The starting design was an antibody Fv modelled against an AraC family transcriptional regulator from Streptomyces, lying across several of the target's strands and the loops beside them.

Target: MSTLPLTDLSVPLRALRLIGSEFAYLPAPSVSVTPVYPDRLELLFHGDGFAAFEVWREVLKLPAEGVVHRVQSSGSIGVLIVHGAFAGAEIRLVGFAPVLYPEPVGLGAGAPA

Starting design: VH: QVQLVQSGAEVKKPGASVKVSCKAFGYTFTDSLIHWVRQAPGQGLEWVGWIDPNDGDTRYAQKFQGRVTMTRDTSISTAYMELSRLRSDDTAVYYCARRRHGRSRQFDSWGQGTMVTVSS VL: DIQMTQSPSSVSASVGDRVTIACQASQYIENRVNWYQQRPGKAPQLLIYKASNLHSGVPSRFSGSGSGTDFTLTINSLQPEDFATYYCQQVYEAPYTFGGGTKLEIK

Modelled complex:
Amino acid sequence: MSTLPLTDLSVPLRALRLIGSEFAYLPAPSVSVTPVYPDRLELLFHGDGFAAFEVWREVLKLPAEGVVHRVQSSGSIGVLIVHGAFAGAEIRLVGFAPVLYPEPVGLGAGAPA
Amino acid sequence: QVQLVQSGAEVKKPGASVKVSCKAFGYTFTDSLIHWVRQAPGQGLEWVGWIDPNDGDTRYAQKFQGRVTMTRDTSISTAYMELSRLRSDDTAVYYCARRRHGRSRQFDSWGQGTMVTVSS
Amino acid sequence: DIQMTQSPSSVSASVGDRVTIACQASQYIENRVNWYQQRPGKAPQLLIYKASNLHSGVPSRFSGSGSGTDFTLTINSLQPEDFATYYCQQVYEAPYTFGGGTKLEIK
């Protein structure tokens, strides 16, 4: 894979700056910008639930029916993923939260403490 | 030389499912997205969705959400598109196309197409 | 969804003519337009990407221009093998929609 110049990452970096300017009230994400996906702005949220993920999804107008749900191989962490666009960048929004429910069937044989 | 080779034509009844394959040659399969595009007879092109073979990530057009599933098998460099609950208006040629990762969002190689006919 | 309005829907021209095909996006899409040629019974083939960049192996008589919402494909000195249907496609945001196509017929 060839090395890209820094300017090739300008689109996702500009998109992040514009989101920060327009929607300064949003909960802060972990951010990934990488030359492997040079048009992608990836926004990651780790927490007790998916509240930050959902606020960002709604503000960025990413449709709920496009959200993919999966569970990490350990069975203890749920993952939500949705794709979108902002200011020419390809958005990947990812939330991570513990899988907890009062009547589990086949999930989380026990979350480690 | 990059080449995408698709499975053969299918004839299906309404309500059935179809699974079309797309085998990649001439490049590292996990370095590019595979997009699916369909074309009804005598009609234009309609985007169905994409799969990232690297991690299996997908995105579907809302029209197909809930009826389409895209998968891949990296050991044989093959992408699949499965469309369920077929209707007569799903009759079309289904193409796979490569889009390399990167800022150039070009679909630079296309499969030969797979005709899917849905008839009562 | 971003709509791509392509015109004309068909055109008849003679060998040697200059043909221009227009495509208009329903919103600003920068230069994120691809152009394709589709011969009867064949898969589409990429001609132009990023509005104006010629794909490798495409004859220089093809050119593209535009940015924002208005884009054109131009074929200079039309040849018999250019008899095909042409599509624009926006690749700014999914779903990556296509124009309705322009069928080019040789007189």

Residues were numbered sequentially along each chain. Heavy-chain CDR-H2 met target Y37 in one loop and H83 and R92 on the strands, while arginines of CDR-H3 paired with target D8, D39 and E90. The heavy-chain framework touched target E65, and light-chain residues reached target D39, A85 and G88. All structures and outcomes here were computed predictions, and real binding may differ. Each trial made one substitution in the incumbent, the best design up to that point.

Trial 1 tested heavy-chain R105T in CDR-H3, where the arginine formed salt bridges with target D39 and E90 and a hydrogen bond to the G88 backbone. Under R105T, predicted affinity held about steady, and the incumbent was kept. The threonine hydrogen-bonded to D39 and the pose shifted. New contacts with target V36 and G84 may have offset the losses, which included the bridge from heavy-chain R99 to E90.

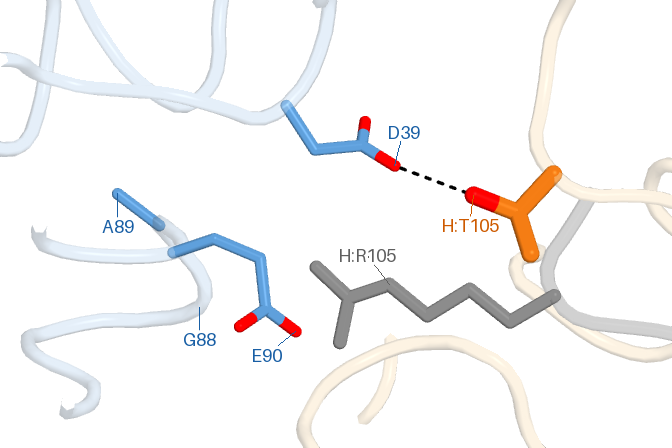
Heavy-chain R105T, with the old side chain in gray, the new one in orange, and target D39, G88, A89 and E90 in blue. Each close-up shows one of several predicted models, with close polar atoms joined by dashes; the text follows the consensus of the predictions, so the two can differ.

Trial 2 made heavy-chain D57Y in CDR-H2. The aspartate lay against target H83, hydrogen-bonded to it and formed a salt bridge with R92. The variant was expected to bind far more weakly than the incumbent. It could not be placed reliably on the target, possibly because a bulky, neutral ring could not replace the charge pair.

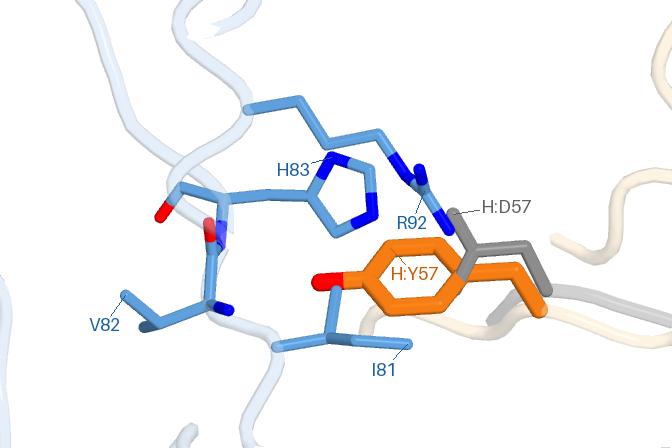
Heavy-chain D57Y laid onto the earlier design's pose, with target I81, V82, H83 and R92.

Trial 3 introduced heavy-chain H101D in CDR-H3, replacing a histidine that rested against target Y37. With this substitution, the binder was predicted to bind much worse. No dependable pose emerged. Aspartate removed a ring and added negative charge near an acidic target loop, either of which might have hurt.

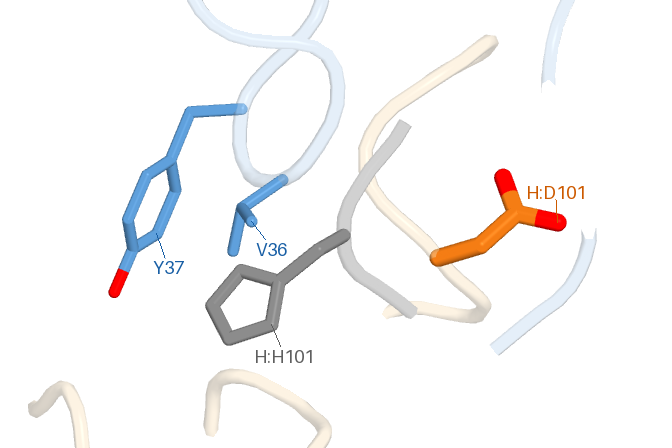
Heavy-chain H101D laid onto the earlier design's pose, with target V36 and Y37.

Trial 4, heavy-chain D57T, returned to the aspartate that engaged target H83 and R92. Computed affinity fell sharply, and the binding geometry was uncertain. Since a small polar residue fared as poorly as tyrosine, loss of the carboxylate seemed a better explanation than bulk.

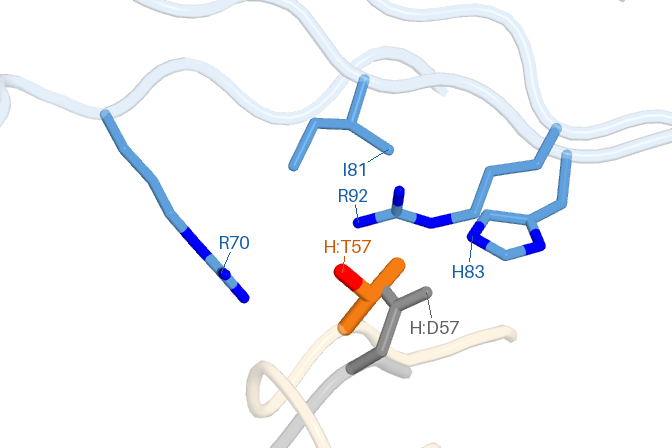
Heavy-chain D57T with target R70, I81, H83 and R92.

Trial 5 tested heavy-chain R103Y in CDR-H3, where the arginine touched target D39 and formed a salt bridge with D8. The variant was predicted to bind more weakly than the incumbent. Without a reliable pose, it was unclear whether the lost charge or the added ring was responsible.

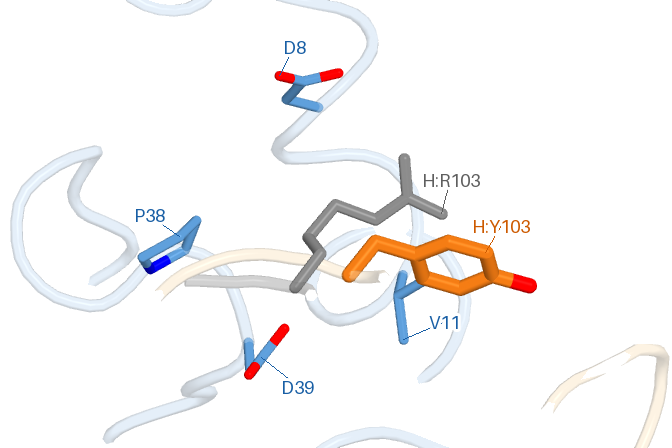
Heavy-chain R103Y with target D8, V11, P38 and D39.

Trial 6, heavy-chain H101F, exchanged the histidine beside target Y37 for another aromatic residue. With phenylalanine, the binder was expected to bind far worse, and its placement was unresolved. A ring alone apparently did not suffice. Taken with H101D, this suggested a need for histidine's combination of compact shape and polar nitrogens.

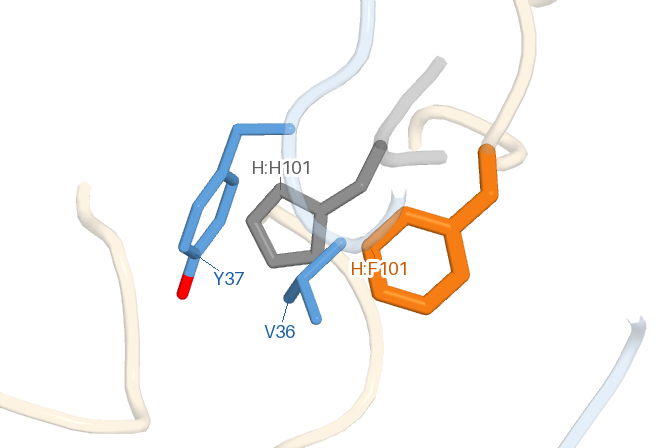
Heavy-chain H101F with target V36 and Y37.

Trial 7 made heavy-chain L33Y in CDR-H1, where the leucine had no consistent contact with the target. Predicted affinity rose, and the variant became the incumbent. The tyrosine packed against target Y37, probably because its longer, flat side chain reached a surface that leucine could not.

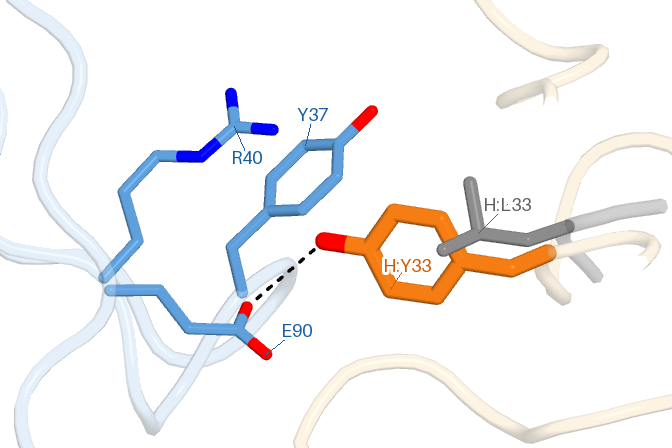
Heavy-chain L33Y with target Y37, R40 and E90.

Trial 8 introduced heavy-chain N54G in CDR-H2, at an asparagine that hydrogen-bonded to target Y37. The variant was expected to show weaker binding than the incumbent. Glycine made no lasting contact, so the missing hydrogen bond was a plausible cause, perhaps together with a looser loop.

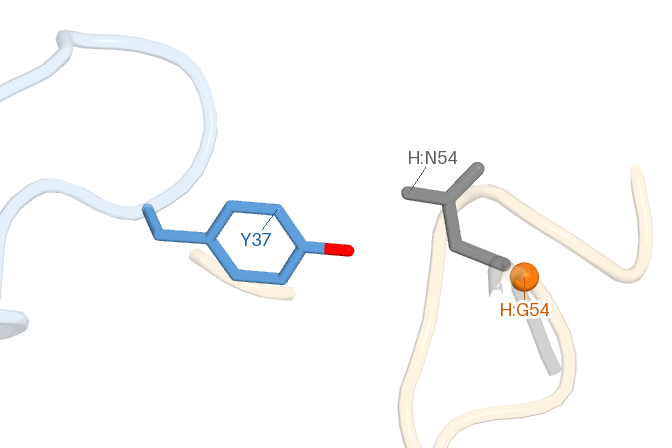
Heavy-chain N54G with target Y37.

Trial 9 tested heavy-chain G102F in CDR-H3, where the glycine only grazed target P38 and D39. With this substitution, the binder was predicted to bind much worse. No clear pose was obtained, but a large side chain may have crowded the target loop or disfavored a backbone shape open to glycine.

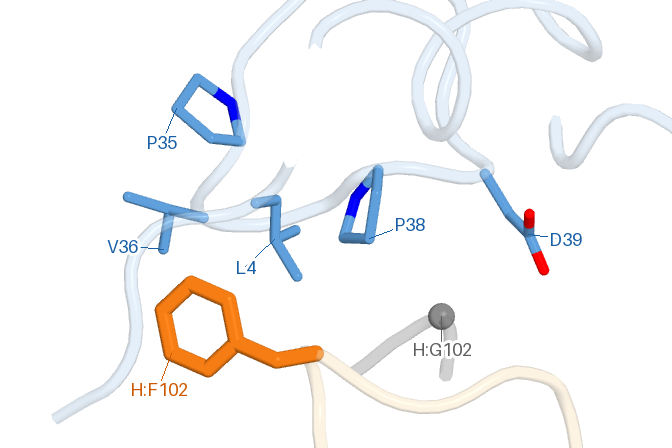
Heavy-chain G102F laid onto the earlier design's pose, with target L4, P35, V36, P38 and D39.

Trial 10 made heavy-chain R59H in CDR-H2, replacing an arginine that lay against target H83. Modelled affinity rose greatly, and R59H joined L33Y in the incumbent. The histidine also lay against H83, and heavy-chain R103 gained a contact with target P38. These modest changes did not explain the size of the gain, although a compact, largely neutral ring may have suited the site better than a long, flexible cation.

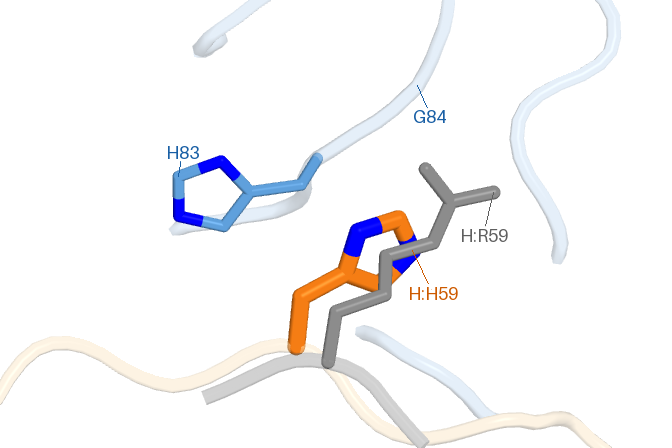
Heavy-chain R59H with target H83 and G84.

Trial 11 introduced light-chain E30D in CDR-L1, at a glutamate that had no persistent target contact in the incumbent. Binding was expected to be on par with the incumbent, which was retained. Aspartate likewise found no steady partner, and it preserved the charge, which probably explained the similar result.

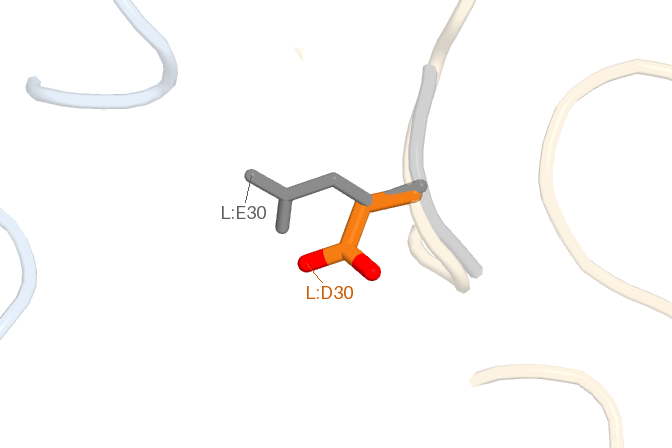
Light-chain E30D, with no target residue close enough to be drawn.

Trial 12 tested heavy-chain Y33P. At this stage the tyrosine both packed against target Y37 and hydrogen-bonded to R40. With proline, the binder was predicted to bind far worse and had no well-defined pose. Proline offered neither an aromatic face nor a hydroxyl, and it may also have distorted CDR-H1.

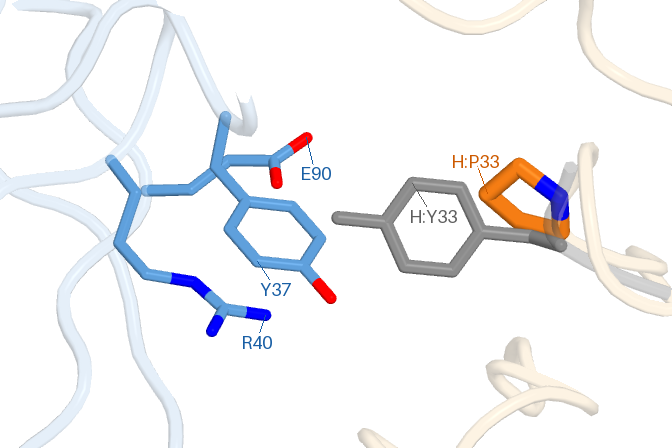
Heavy-chain Y33P with target Y37, R40 and E90.

Trial 13 made heavy-chain R103G, at the arginine that now touched target P38 and still paired with D8. Predicted affinity went up, and R103G was carried forward with L33Y and R59H. The glycine only brushed target D39, but heavy-chain R99 gained a salt bridge to that residue as light-chain R32 lost one. Light-chain E93 also gained hydrogen bonds to the backbone of target A87 and G88. Removing the side chain may have let neighboring residues settle more favorably, which suggested that R103Y had suffered from its ring more than from the lost charge.

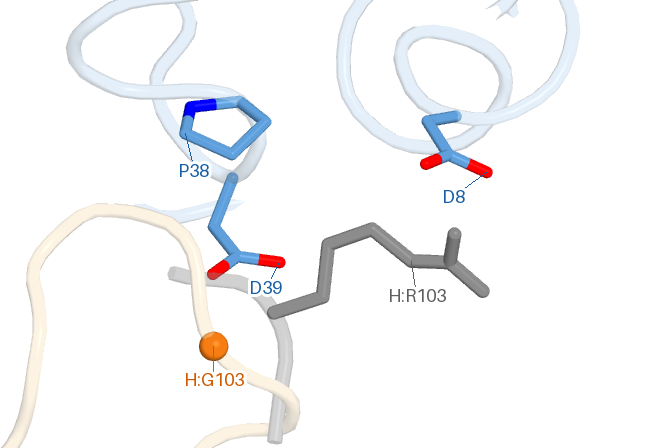
Heavy-chain R103G with target D8, P38 and D39.

Trial 14 introduced heavy-chain G102R, at a glycine then in faint contact with target V36 and P38. The variant was expected to bind more weakly than the incumbent. The arginine packed against target Y37, while heavy-chain H101 ceased to. Heavy-chain Y33 gained contact with target E90, but light-chain Y96 lost its hydrogen bond there, and heavy-chain R105 lost its packing against target D39. As with phenylalanine, a large side chain here seemed to disturb the fit of the loop.

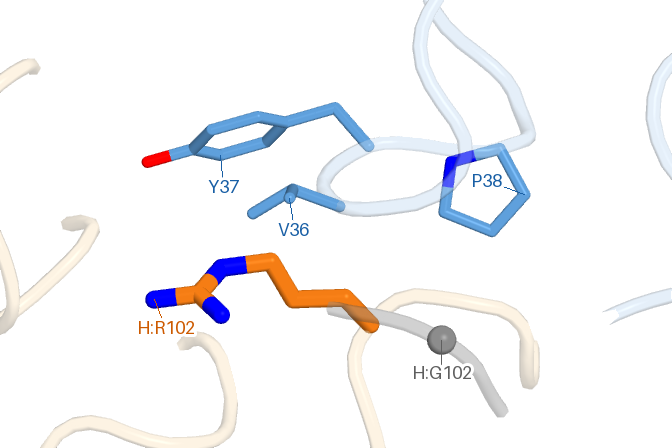
Heavy-chain G102R with target V36, Y37 and P38.

Trial 15 tested heavy-chain Y33Q, replacing the tyrosine that rested against target Y37. With glutamine, the binder was predicted to bind much worse. The new residue made no stable contact, and the pose moved. Heavy-chain D55 engaged Y37 and W50 touched target E90, but heavy-chain D52, Q65 and R99 lost their bonds to target Y37, E65 and E90, respectively. The aromatic ring had probably helped to hold the binder's orientation.

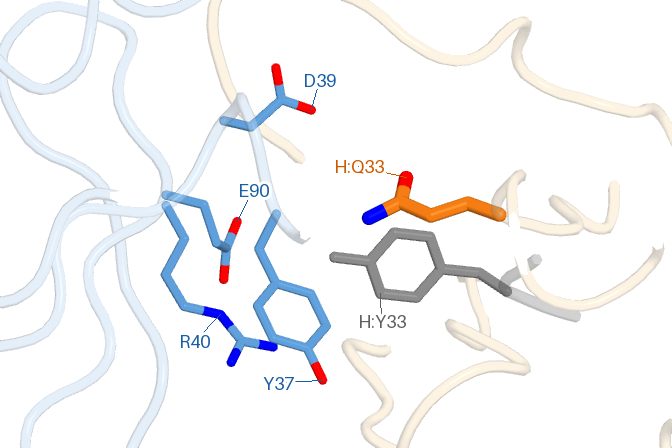
Heavy-chain Y33Q with target Y37, D39, R40 and E90.

Trial 16 made heavy-chain Y33W at the same contact with target Y37. Computed affinity stayed about level, and tyrosine was kept. Tryptophan preserved the packing against Y37, consistent with a preference for an aromatic face. Three polar interactions elsewhere, with target D39, E65 and A87, disappeared without an evident net cost.

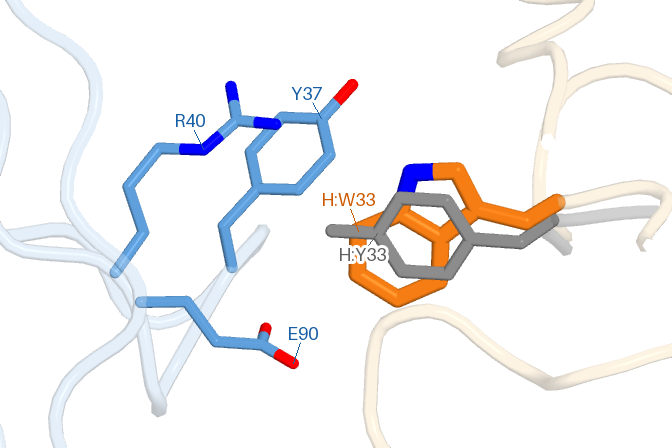
Heavy-chain Y33W with target Y37, R40 and E90.

The best design overall was the trial 13 variant, carrying heavy-chain L33Y, R59H and R103G. It was predicted to bind far better than the starting design, and its interface was modelled with confidence.

Final design: VH: QVQLVQSGAEVKKPGASVKVSCKAFGYTFTDSYIHWVRQAPGQGLEWVGWIDPNDGDTHYAQKFQGRVTMTRDTSISTAYMELSRLRSDDTAVYYCARRRHGGSRQFDSWGQGTMVTVSS VL: DIQMTQSPSSVSASVGDRVTIACQASQYIENRVNWYQQRPGKAPQLLIYKASNLHSGVPSRFSGSGSGTDFTLTINSLQPEDFATYYCQQVYEAPYTFGGGTKLEIK

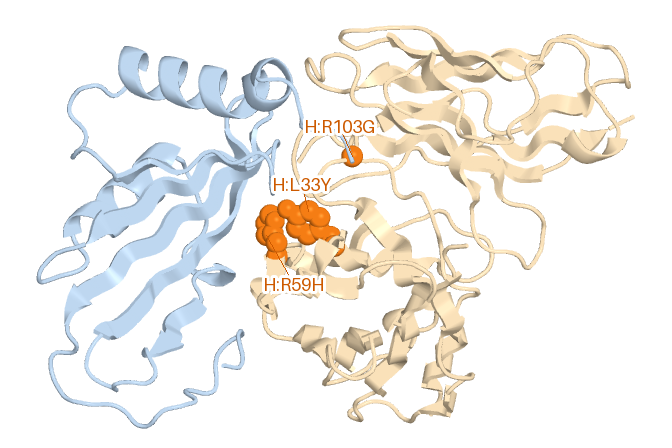
The whole final complex, with the target in pale blue, the binder in pale orange, and the side chains that differ from the start as orange spheres.

Overall, the predictions favored a binder that surrounded two target rings, Y37 and H83. At Y37 they favored heavy-chain tyrosine or tryptophan at position 33, histidine at 101, and hydrogen bonds from N54 and the untested D52. At H83 they favored heavy-chain histidine over arginine at 59, beside the untested W50, and aspartate at 57, which also paired with target R92.

Target D39 and E90 were met by heavy-chain R99 and R105 and light-chain Y96, although threonine was tolerated at heavy-chain 105 in the starting design. Light-chain Y92 and E93 covered target A85, A87 and G88. Light-chain E30 paired with target R14 in the final model, but the value of that pairing was not tested.

In heavy-chain CDR-H3, the predictions favored glycine at both 102 and 103 over the large side chains tried. Elsewhere on the heavy chain, they argued against leucine, glutamine or proline at 33, glycine at 54, tyrosine or threonine at 57, and aspartate or phenylalanine at 101.